# Mutations in a minibinder against PTS sugar transporter subunit IIA

The target is PTS sugar transporter subunit IIA from a Chlamydiota bacterium.

Target sequence: MPISEIYQSSLIIPDAIVFFEKASQIEVIDTLFSAVLDPLQGLEPQSIRERILEREGLSSTCIGAQIAIPHVKVEGLDRFILSLGVHKEGVDWSASDGMGVHLILLILGPDVEPIYYLNYLSSLTRRLKNHNLKEKLMSSQTAQEAFEIFKTEDESWI

Starting binder sequence: MSEKEFEDILEDAVFLMEAKKGLTESILKAMSSEEYASLMDEHIDNLIENAKGNKEAVDLLKKNKDEFIERAVELHAKFKQ

This is the structural model for those sequences.
């Protein structure tokens, strides 16, 4: 399968974009996971949720720039599934710099070859760390607005 | 440990190391295998320190550290092709 087809099948959708004011880390993860429950039916969603929390507990997925990327690999998934949180006040994610995070990208990844898996994840984190993209997302006020911003940056991937 | 479990841990470690260090595609393509191995070595030491209090996790990481680094260097080399 061409790399471009893998990336296109994983586009975030507006229903998977959530704005938060004061939510805790657990509330953010639960809400973002709930936003993508439908495509996970038949894949034991409660077990997937537990693995997200277990993975986060081993080491924080904060990658700097006030961004966190809670993630797990899901057996039986045939595409990447994304959920985006925009936290206006910032939420504690145990970042080494002591700063709260404002962008949270929940990533559920398929069982694909490591080189494709890593290329996709790396491209996402590069886009999120781009100051212009982050600034635009933080200024957005609706899920549709955030979706259009994220979609435009993702389409430049190829 | 199964090959799948090893591979999942390897992929997670590579992803987080590169993301936390801000390693762009151009940086990775210009980076030598020796430099990449050194960054992965440091990252795994940090994982071991963060896992302090979980003896099973610490033992697993210490036992497999060299192989994690070798396999990560192989993935880096494939990326550069």
């Amino acid at each position: 399968m061409p790399i471009s087809e893998i990336y296109q099948s994983s586009l975030i959708i507006p229903d998977a974009i959530v704005f938060f004011e004061k939510a805790s880390q657990i509330e953010v993860i639960d809400t973002l996971f709930s936003a993508v429950l439908d495509p996970l039916q038949g894949l034991e969603p409660q077990s997937i949720r537990e693995r997200i929390l277990e993975r986060e507990g081993l080491s924080s997925t904060c990658i700097g720039a006030q961004i966190a990327i809670p993630h797990v690999k899901v057996e039986g998934l045939d595409r990447f599934i994304l959920s985006l949180g925009v936290h206006k006040e910032g939420v504690d994610w145990s970042a080494s710099d002591g700063m709260g995070v404002h962008l949270i990208l929940l990533i559920l990844g398929p069982d694909v070859e490591p080189i494709y898996y890593l290329n996709y994840l790396s491209s996402l984190t590069r886009r999120l760390k781009n100051h212009n993209l982050k600034e635009k997302l933080m200024s957005s006020q609706t899920a549709q607005e955030a979706f259009e911003i994220f979609k435009t940056e993702d389409e430049s991937w190829i | 440990m199964s090959e799948k479990e090893f591979e999942d841990i390897l992929e997670d470690a590579v992803f987080l190391m590169e993301a936390k260090k801000g390693l762009t595609e151009s940086i990775l393509k210009a980076m030598s295998s020796e430099e990449y191995a050194s960054l992965m070595d440091e990252h795994i030491d940090n994982l071991i320190e963060n896992a302090k209090g979980n003896k099973e996790a610490v033992d697993l990481l210490k036992k497999n550290k060299d192989e994690f680094i070798e396999r990560a260097v192989e993935l880096h080399a494939k990326f550069k092709q």

All structures and effects on binding described here are computed, and none has been tested experimentally.

## E7P/L16R

E7P/L16R is strongly disfavored by the calculation relative to the starting design. In the binder's helix 1, Glu7 originally rests against target Pro114 and Leu16 against target His71. The variant cannot be placed reliably on the target. Proline may distort the helix, and arginine may bring charge to a site better suited to a nonpolar group.

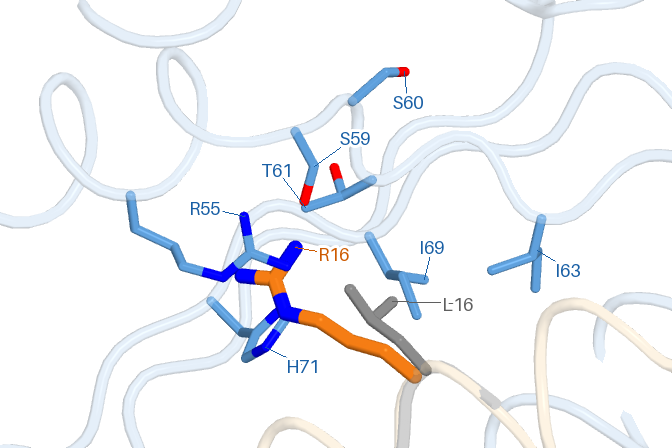
L16R superimposed on the earlier pose near target Arg55, Thr61 and His71, with the old side chain gray, the new one orange and target residues blue. Throughout, dashed lines are the polar contacts of just the one model drawn; the text counts only contacts that most of the models share.

## F15T/K20H/T24L

Predicted affinity is far lower with F15T/K20H/T24L. Phe15, in helix 1, ordinarily covers target Ile69, His71, Leu121 and Thr125, while binder Lys20 lies against target Ile63 and hydrogen-bonds to the backbone of Ser60 and Cys62. Binder loop residue Thr24 only grazes target Arg126. No dependable pose emerges, perhaps because threonine and histidine lack the reach of the residues they replace.

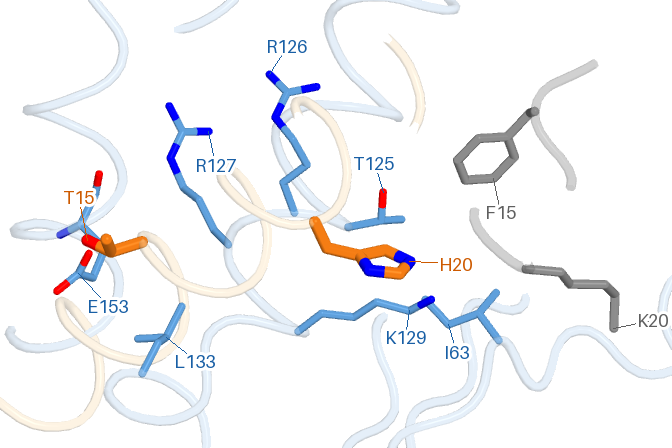
F15T and K20H overlaid on the earlier pose, with target Ile63, Thr125 and Lys129.

## E25L/N50E

E25L/N50E outperforms the starting design in silico and becomes the best design so far. In helix 2, Leu25 packs against target Arg126, which glutamate scarcely reached. Glu50, in helix 3, remains peripheral, brushing target Ser60 as well as Leu58 and Ser59. Nonpolar contact along the arginine side chain may explain the gain, although the mutations are not separated. Binder Lys20 loses its hydrogen bond to target Cys62.

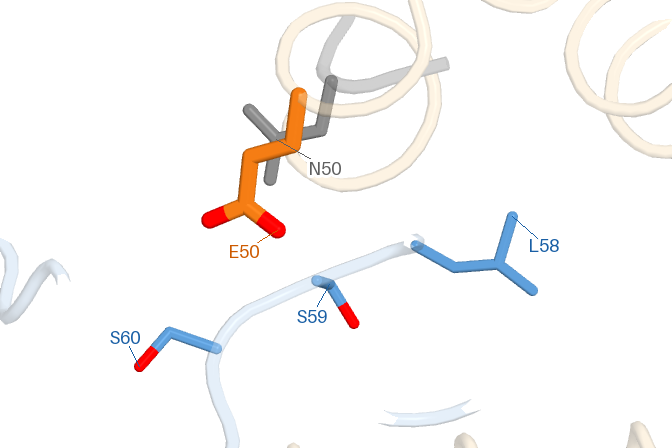
N50E beside target Leu58, Ser59 and Ser60.

## D8E/L16W

D8E/L16W is predicted to impair binding severely. Lengthening Asp8 in helix 1 preserves its charge but breaks its salt bridge to target Lys73. Trp16 keeps leucine's contact with target Thr61 but exchanges His71 for Cys62 and Ile63. Binder Ala19 and Lys20 lose target Ile63, and binder Phe15 loses His71, suggesting that the bulky indole displaces its neighbors. New packing by binder Glu11 against target Lys73 and Leu118 apparently cannot compensate.

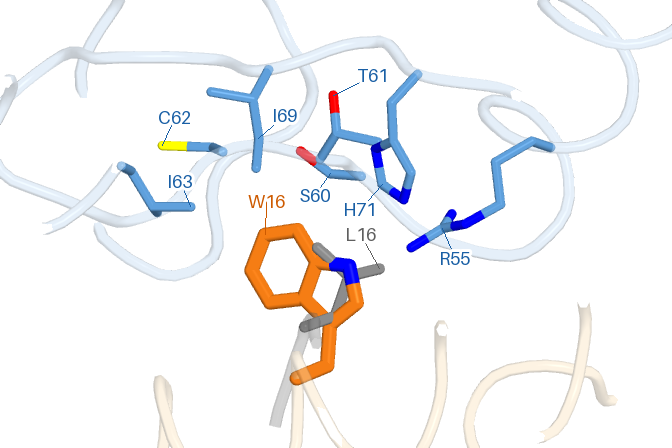
L16W among target Thr61, Cys62, Ile63 and His71.

## K4F/L75M

The calculation disfavors K4F/L75M. Lys4, early in helix 1, forms a salt bridge with target Asp111 despite lying near the like-charged Lys73, whereas phenylalanine finds no lasting partner. In helix 4, Met75 skims target Pro114 and Leu118 much as leucine did, but misses Ile115. The lost ion pair is the more apparent cost.

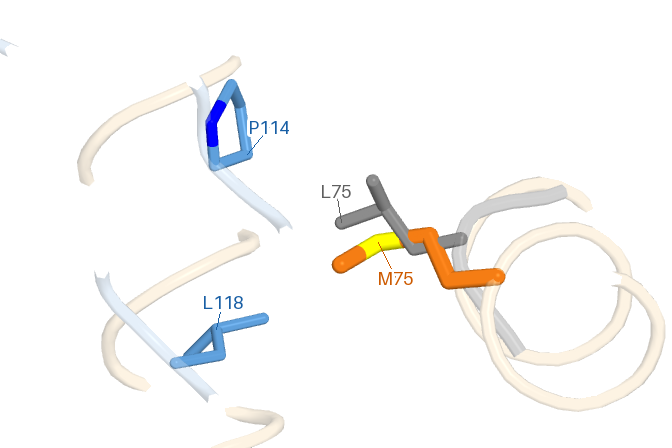
L75M near target Pro114 and Leu118.

## D12H/K20Y

D12H/K20Y is expected to hurt binding greatly. Asp12, in helix 1, ordinarily forms a salt bridge with target Arg55 and a hydrogen bond with His71, and binder Lys20 rests on target Ile63. The variant's placement is uncertain. Histidine cannot supply the negative charge that complements arginine, and a rigid tyrosine ring may fit poorly where lysine can bend.

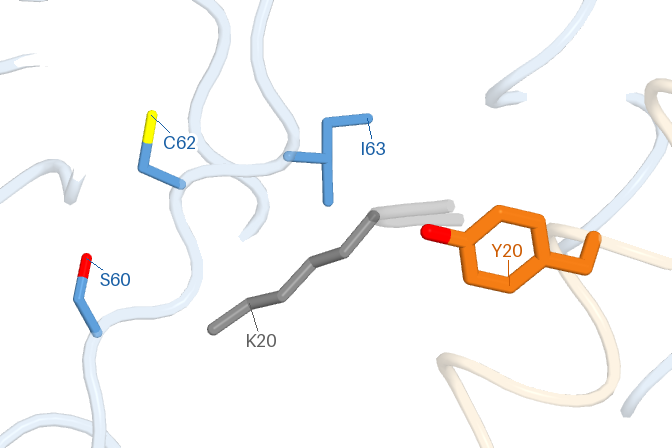
K20Y superimposed on the earlier pose beside target Ser60, Cys62 and Ile63.

## L16W/L75V

L16W/L75V underperforms the best design so far by a wide margin. Binder Leu16 contacts target Thr61 and His71, while Leu75 lies only loosely against target Pro114, Ile115 and Leu118. The variant has no well-defined binding mode. A second large loss with Trp16 suggests too little room for this ring, though valine could also destabilize helix 4.

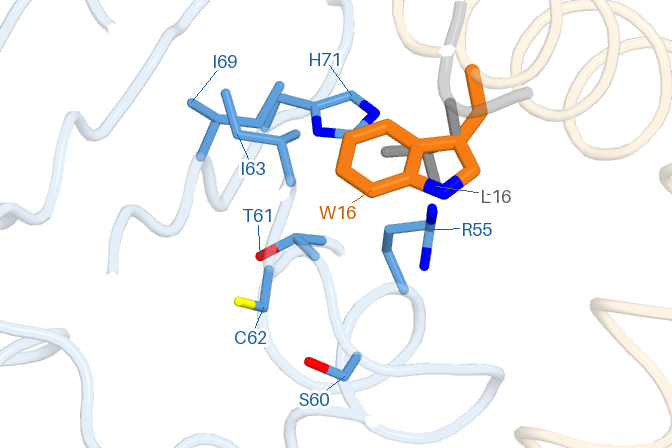
L16W with target Thr61, Ile63 and His71.

## D12E/A19L

With D12E/A19L, predicted affinity falls sharply. Ala19, in helix 1, sits against target Ile63 and Thr125, with a backbone hydrogen bond to Lys129. Leucine may be too large for so close an approach, and glutamate may overshoot the geometry by which binder Asp12 engages target Arg55 and His71. Without a reliable pose, both explanations remain tentative.

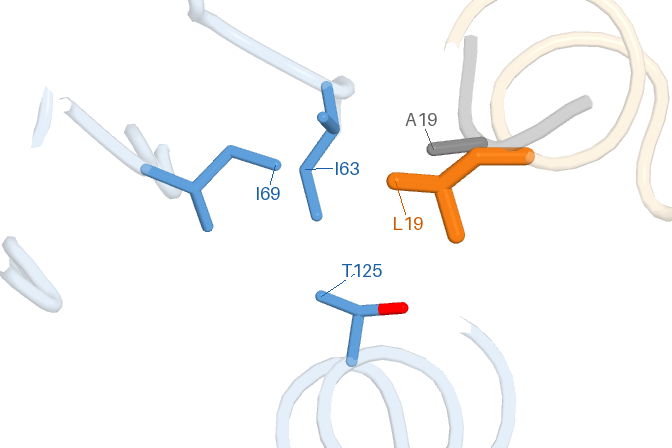
A19L next to target Ile63, Ile69 and Thr125.

## F15W/K20I/A51V

F15W/K20I/A51V is heavily disfavored by the calculation. All three side chains become bulkier or branched, and no convincing complex results. Tryptophan may overfill the site that binder Phe15 occupies between target Ile69 and Leu121, while isoleucine removes lysine's charge and flexibility beside target Ile63. Ala51, in helix 3, had only marginal contact with target Leu58.

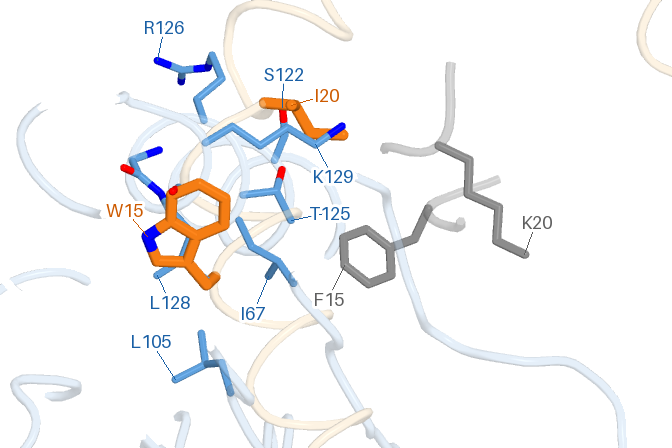
F15W and K20I overlaid on the earlier pose, with target Ser122, Thr125 and Lys129.

## F15L/K78Q

F15L/K78Q is predicted to improve binding, and both mutations are carried forward. Binder Leu15 retains phenylalanine's contacts with target Ile69, His71 and Leu121 but gives up Thr125, so an aromatic ring appears dispensable. In helix 4, Gln78 lightly touches target Ile115, where lysine had no stable contact. These small differences do not clearly explain the gain.

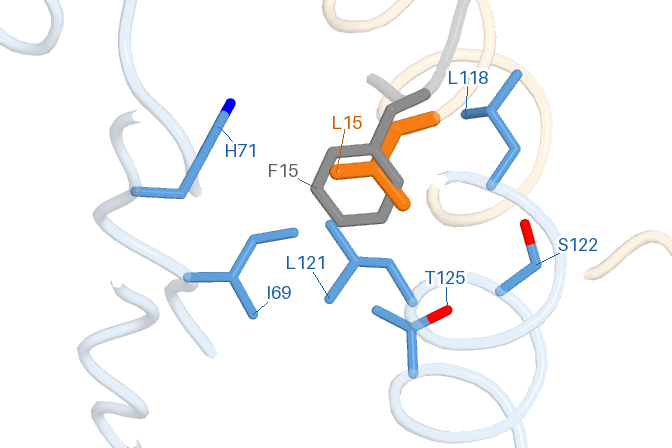
F15L among target Ile69, His71, Leu121 and Thr125.

## L15A/A19V/F79A

Predicted affinity is much lower for L15A/A19V/F79A. Binder Ala15 reaches only target Leu121, leaving Ile69 and His71. Val19 preserves alanine's contacts and adds packing against target Lys129, while shortening Phe79 in helix 4 removes a glancing contact with target Asn119. The underfilled site at position 15 plausibly contributes, although valine's bulk or altered packing within the binder may add to the loss.

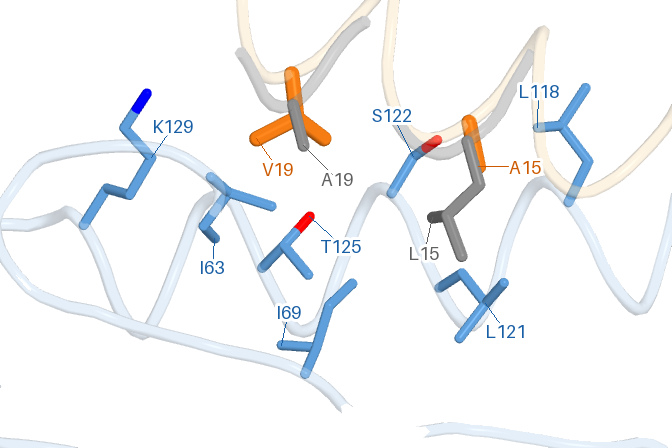
A19V and L15A with target Ile63, Ile69, Leu121 and Lys129.

## L23Q/T24V/E50Q

L23Q/T24V/E50Q underperforms badly in silico. Binder loop residues Leu23 and Thr24 sit at the fringe of target Arg126, and binder Glu50 only skirts target Ser59 and Ser60. Such weak contacts do not explain why the variant lacks a reliable pose, and a change in the loop's conformation is one possibility.

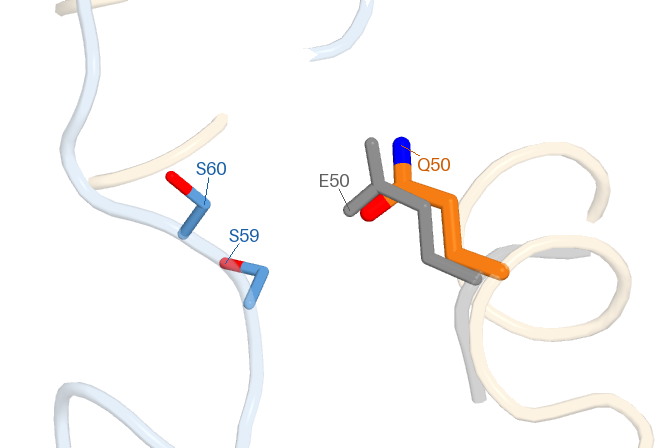
E50Q near target Ser59 and Ser60.

## L10A/L15F/T24S

The calculation favors L10A/L15F/T24S, which becomes the best design so far. Restoring binder Phe15 recovers contact with target Thr125. Position 10 in helix 1 has no persistent target contact before or after, and Ser24 grazes target Arg126 as threonine did. Binder Lys20 regains hydrogen bonds to the backbone of target Ser60 and Cys62. Like-charge proximity also shifts: binder Lys4 no longer neighbors target Lys73, but Asp8 approaches target Asp111. No single mutation can be credited.

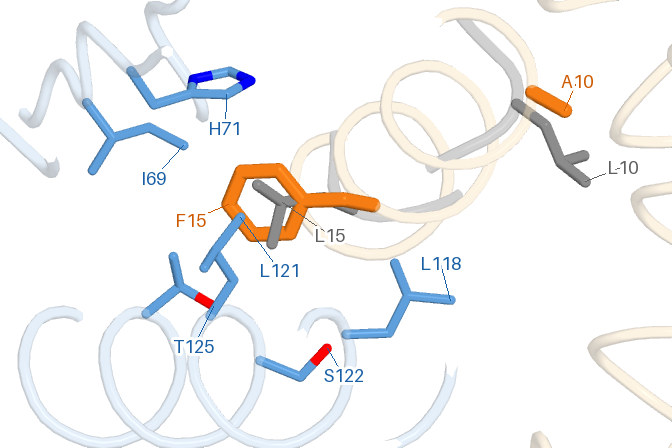
L15F and L10A with target Ile69, His71, Leu121 and Thr125.

## E11A/S33D/E50K

E11A/S33D/E50K is expected to hurt binding. In helix 1, Ala11 packs against target Leu118 but loses glutamate's salt bridge to Lys73 and its contact with Pro114. Charge reversal at binder position 50 removes packing against target Ser59, and position 33 in helix 3 stays out of steady contact. Binder Lys20 also leaves target Ile63. The missing salt bridge is a plausible contributor.

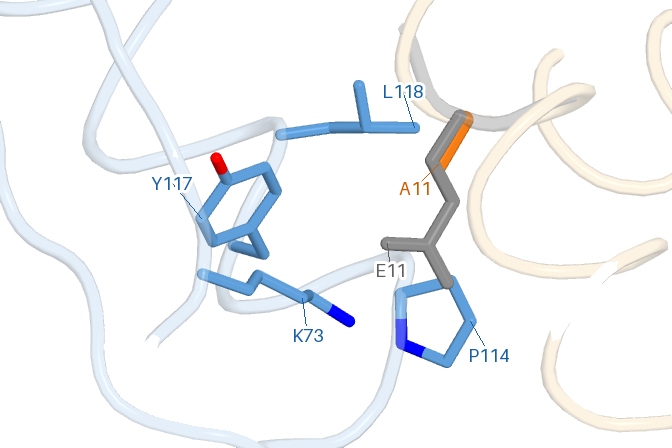
E11A beside target Lys73, Pro114 and Leu118.

## E11A/F15A

Predicted affinity is lower with E11A/F15A. Binder Ala11 keeps target Pro114 but again cannot pair with Lys73, and Ala15 retains only target Leu121. Binder Lys20 loses its hydrogen bonds to the target backbone. New contacts from binder Asp12, Glu18 and Leu75 to target His71, Ser122 and Ile115, respectively, may soften the cost of shortening both side chains.

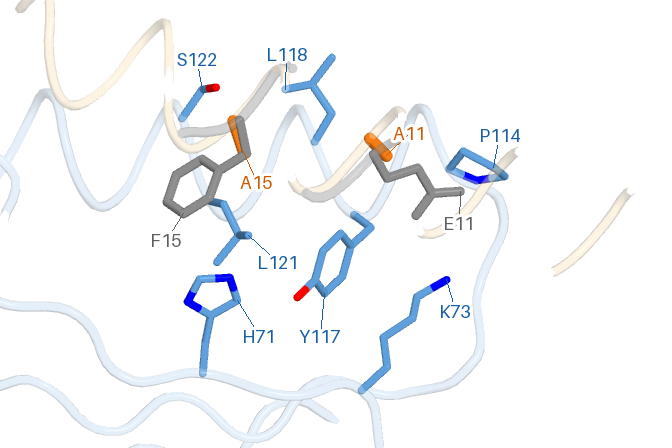
F15A and E11A with target His71, Lys73, Pro114 and Leu121.

## E7R/L25V/A51E

E7R/L25V/A51E is predicted to impair binding substantially. Binder Arg7 abandons target Pro114, Val25 barely reaches target Arg126, and Glu51 packs against target Ser59 where alanine had grazed Leu58. Binder Val14 loses target Leu118, Lys20 trades its hydrogen bonds with target Ser60 and Cys62 for a backbone bond to Lys129, and binder Glu50 meets target Ser96. Together, these changes suggest that the binder shifts into a less complementary position.

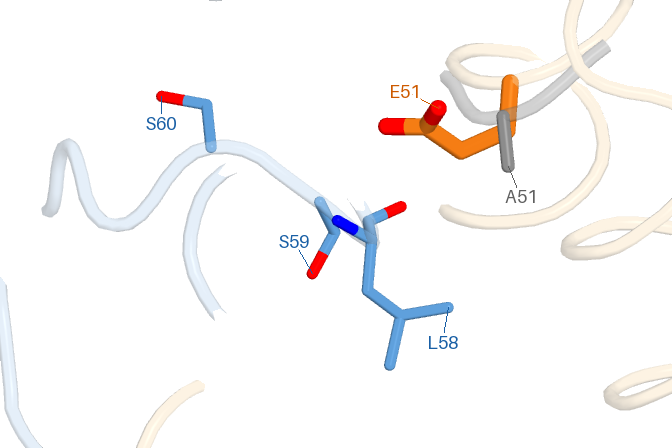
A51E near target Leu58, Ser59 and Ser60, with the earlier binder superimposed on the new pose.

## F15L/A51L

F15L/A51L is expected to help binding and is carried forward. Binder Leu51 packs against target Leu58, a nonpolar partner that alanine hardly reached. Leu15 again keeps target Ile69, His71 and Leu121 while releasing Thr125. Binder Glu11 gains target Leu118 and Leu16 gains target Thr61, although Lys20 loses its hydrogen bonds to the target backbone and Glu50 its packing on target Ser59. The added nonpolar contact may outweigh these losses.

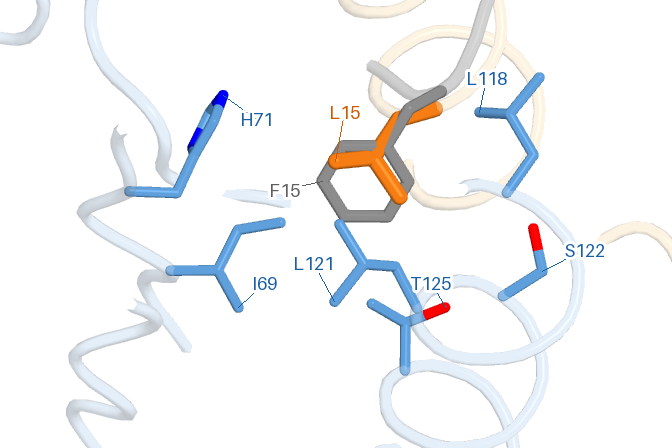
F15L with target Ile69, His71, Leu121 and Thr125.

## K20Y/Q78S

K20Y/Q78S falls far below the best design so far in predicted affinity. The mutations replace binder Lys20, which packs against target Ile63, and Gln78, which by now packs against target Ile115. The resulting pose is unreliable. Tyrosine again accompanies a large loss, suggesting a poor fit beside this target loop, but serine's shorter reach may also matter.

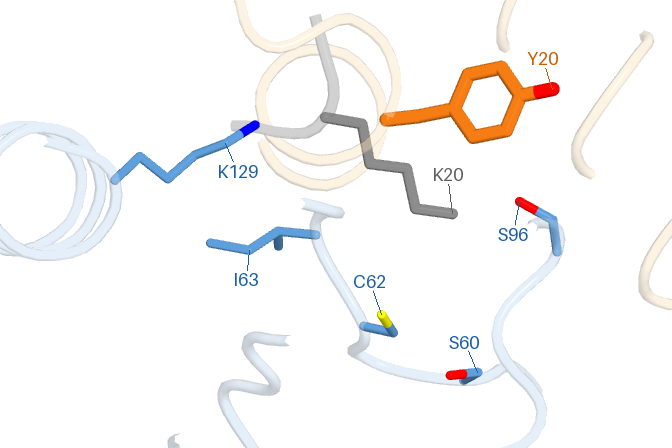
K20Y overlaid on the earlier pose near target Ser60, Cys62 and Ile63.

## The final design and the target's preferences

The best design overall is the F15L/A51L variant, which differs from the start by L10A/F15L/T24S/E25L/N50E/A51L/K78Q. Its interface is modeled with confidence, and its predicted affinity is far higher than that of the starting design.

Final binder sequence: MSEKEFEDIAEDAVLLMEAKKGLSLSILKAMSSEEYASLMDEHIDNLIEELKGNKEAVDLLKKNKDEFIERAVELHAQFKQ

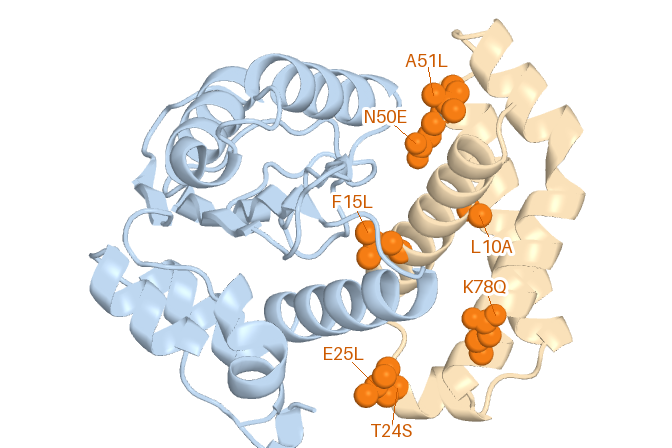
The final complex, with the target pale blue, the binder pale orange and side chains that differ from the start shown as orange spheres.

Because every variant combines mutations, preferences at individual positions are inferences. The predictions favor an interface carried by binder helix 1, beginning with complementary charges: Lys4 for target Asp111, Asp8 and Glu11 for target Lys73, and Asp12 for target Arg55 and His71. Length may matter as well as charge, since neither aspartate-to-glutamate variant is favored. Binder Glu7 and Val14 add packing against target Pro114 and Leu118.

Further along the helix, the predictions favor closely sized side chains. Binder position 15 accepts leucine or phenylalanine against target Ile69, His71 and Leu121. Leucine suits position 16 beside target Thr61, alanine suits position 19 against target Ile63 and Thr125, and flexible lysine suits position 20, even without its hydrogen bonds. At the margins, favored designs place Leu25 on target Arg126, Leu51 on target Leu58 and Gln78 on target Ile115.

The calculations argue against removing the salt bridges, introducing proline into helix 1, shrinking binder position 15 to alanine or threonine, placing tryptophan at 15 or 16, enlarging Ala19, or exchanging Lys20 for a ring or a branched side chain.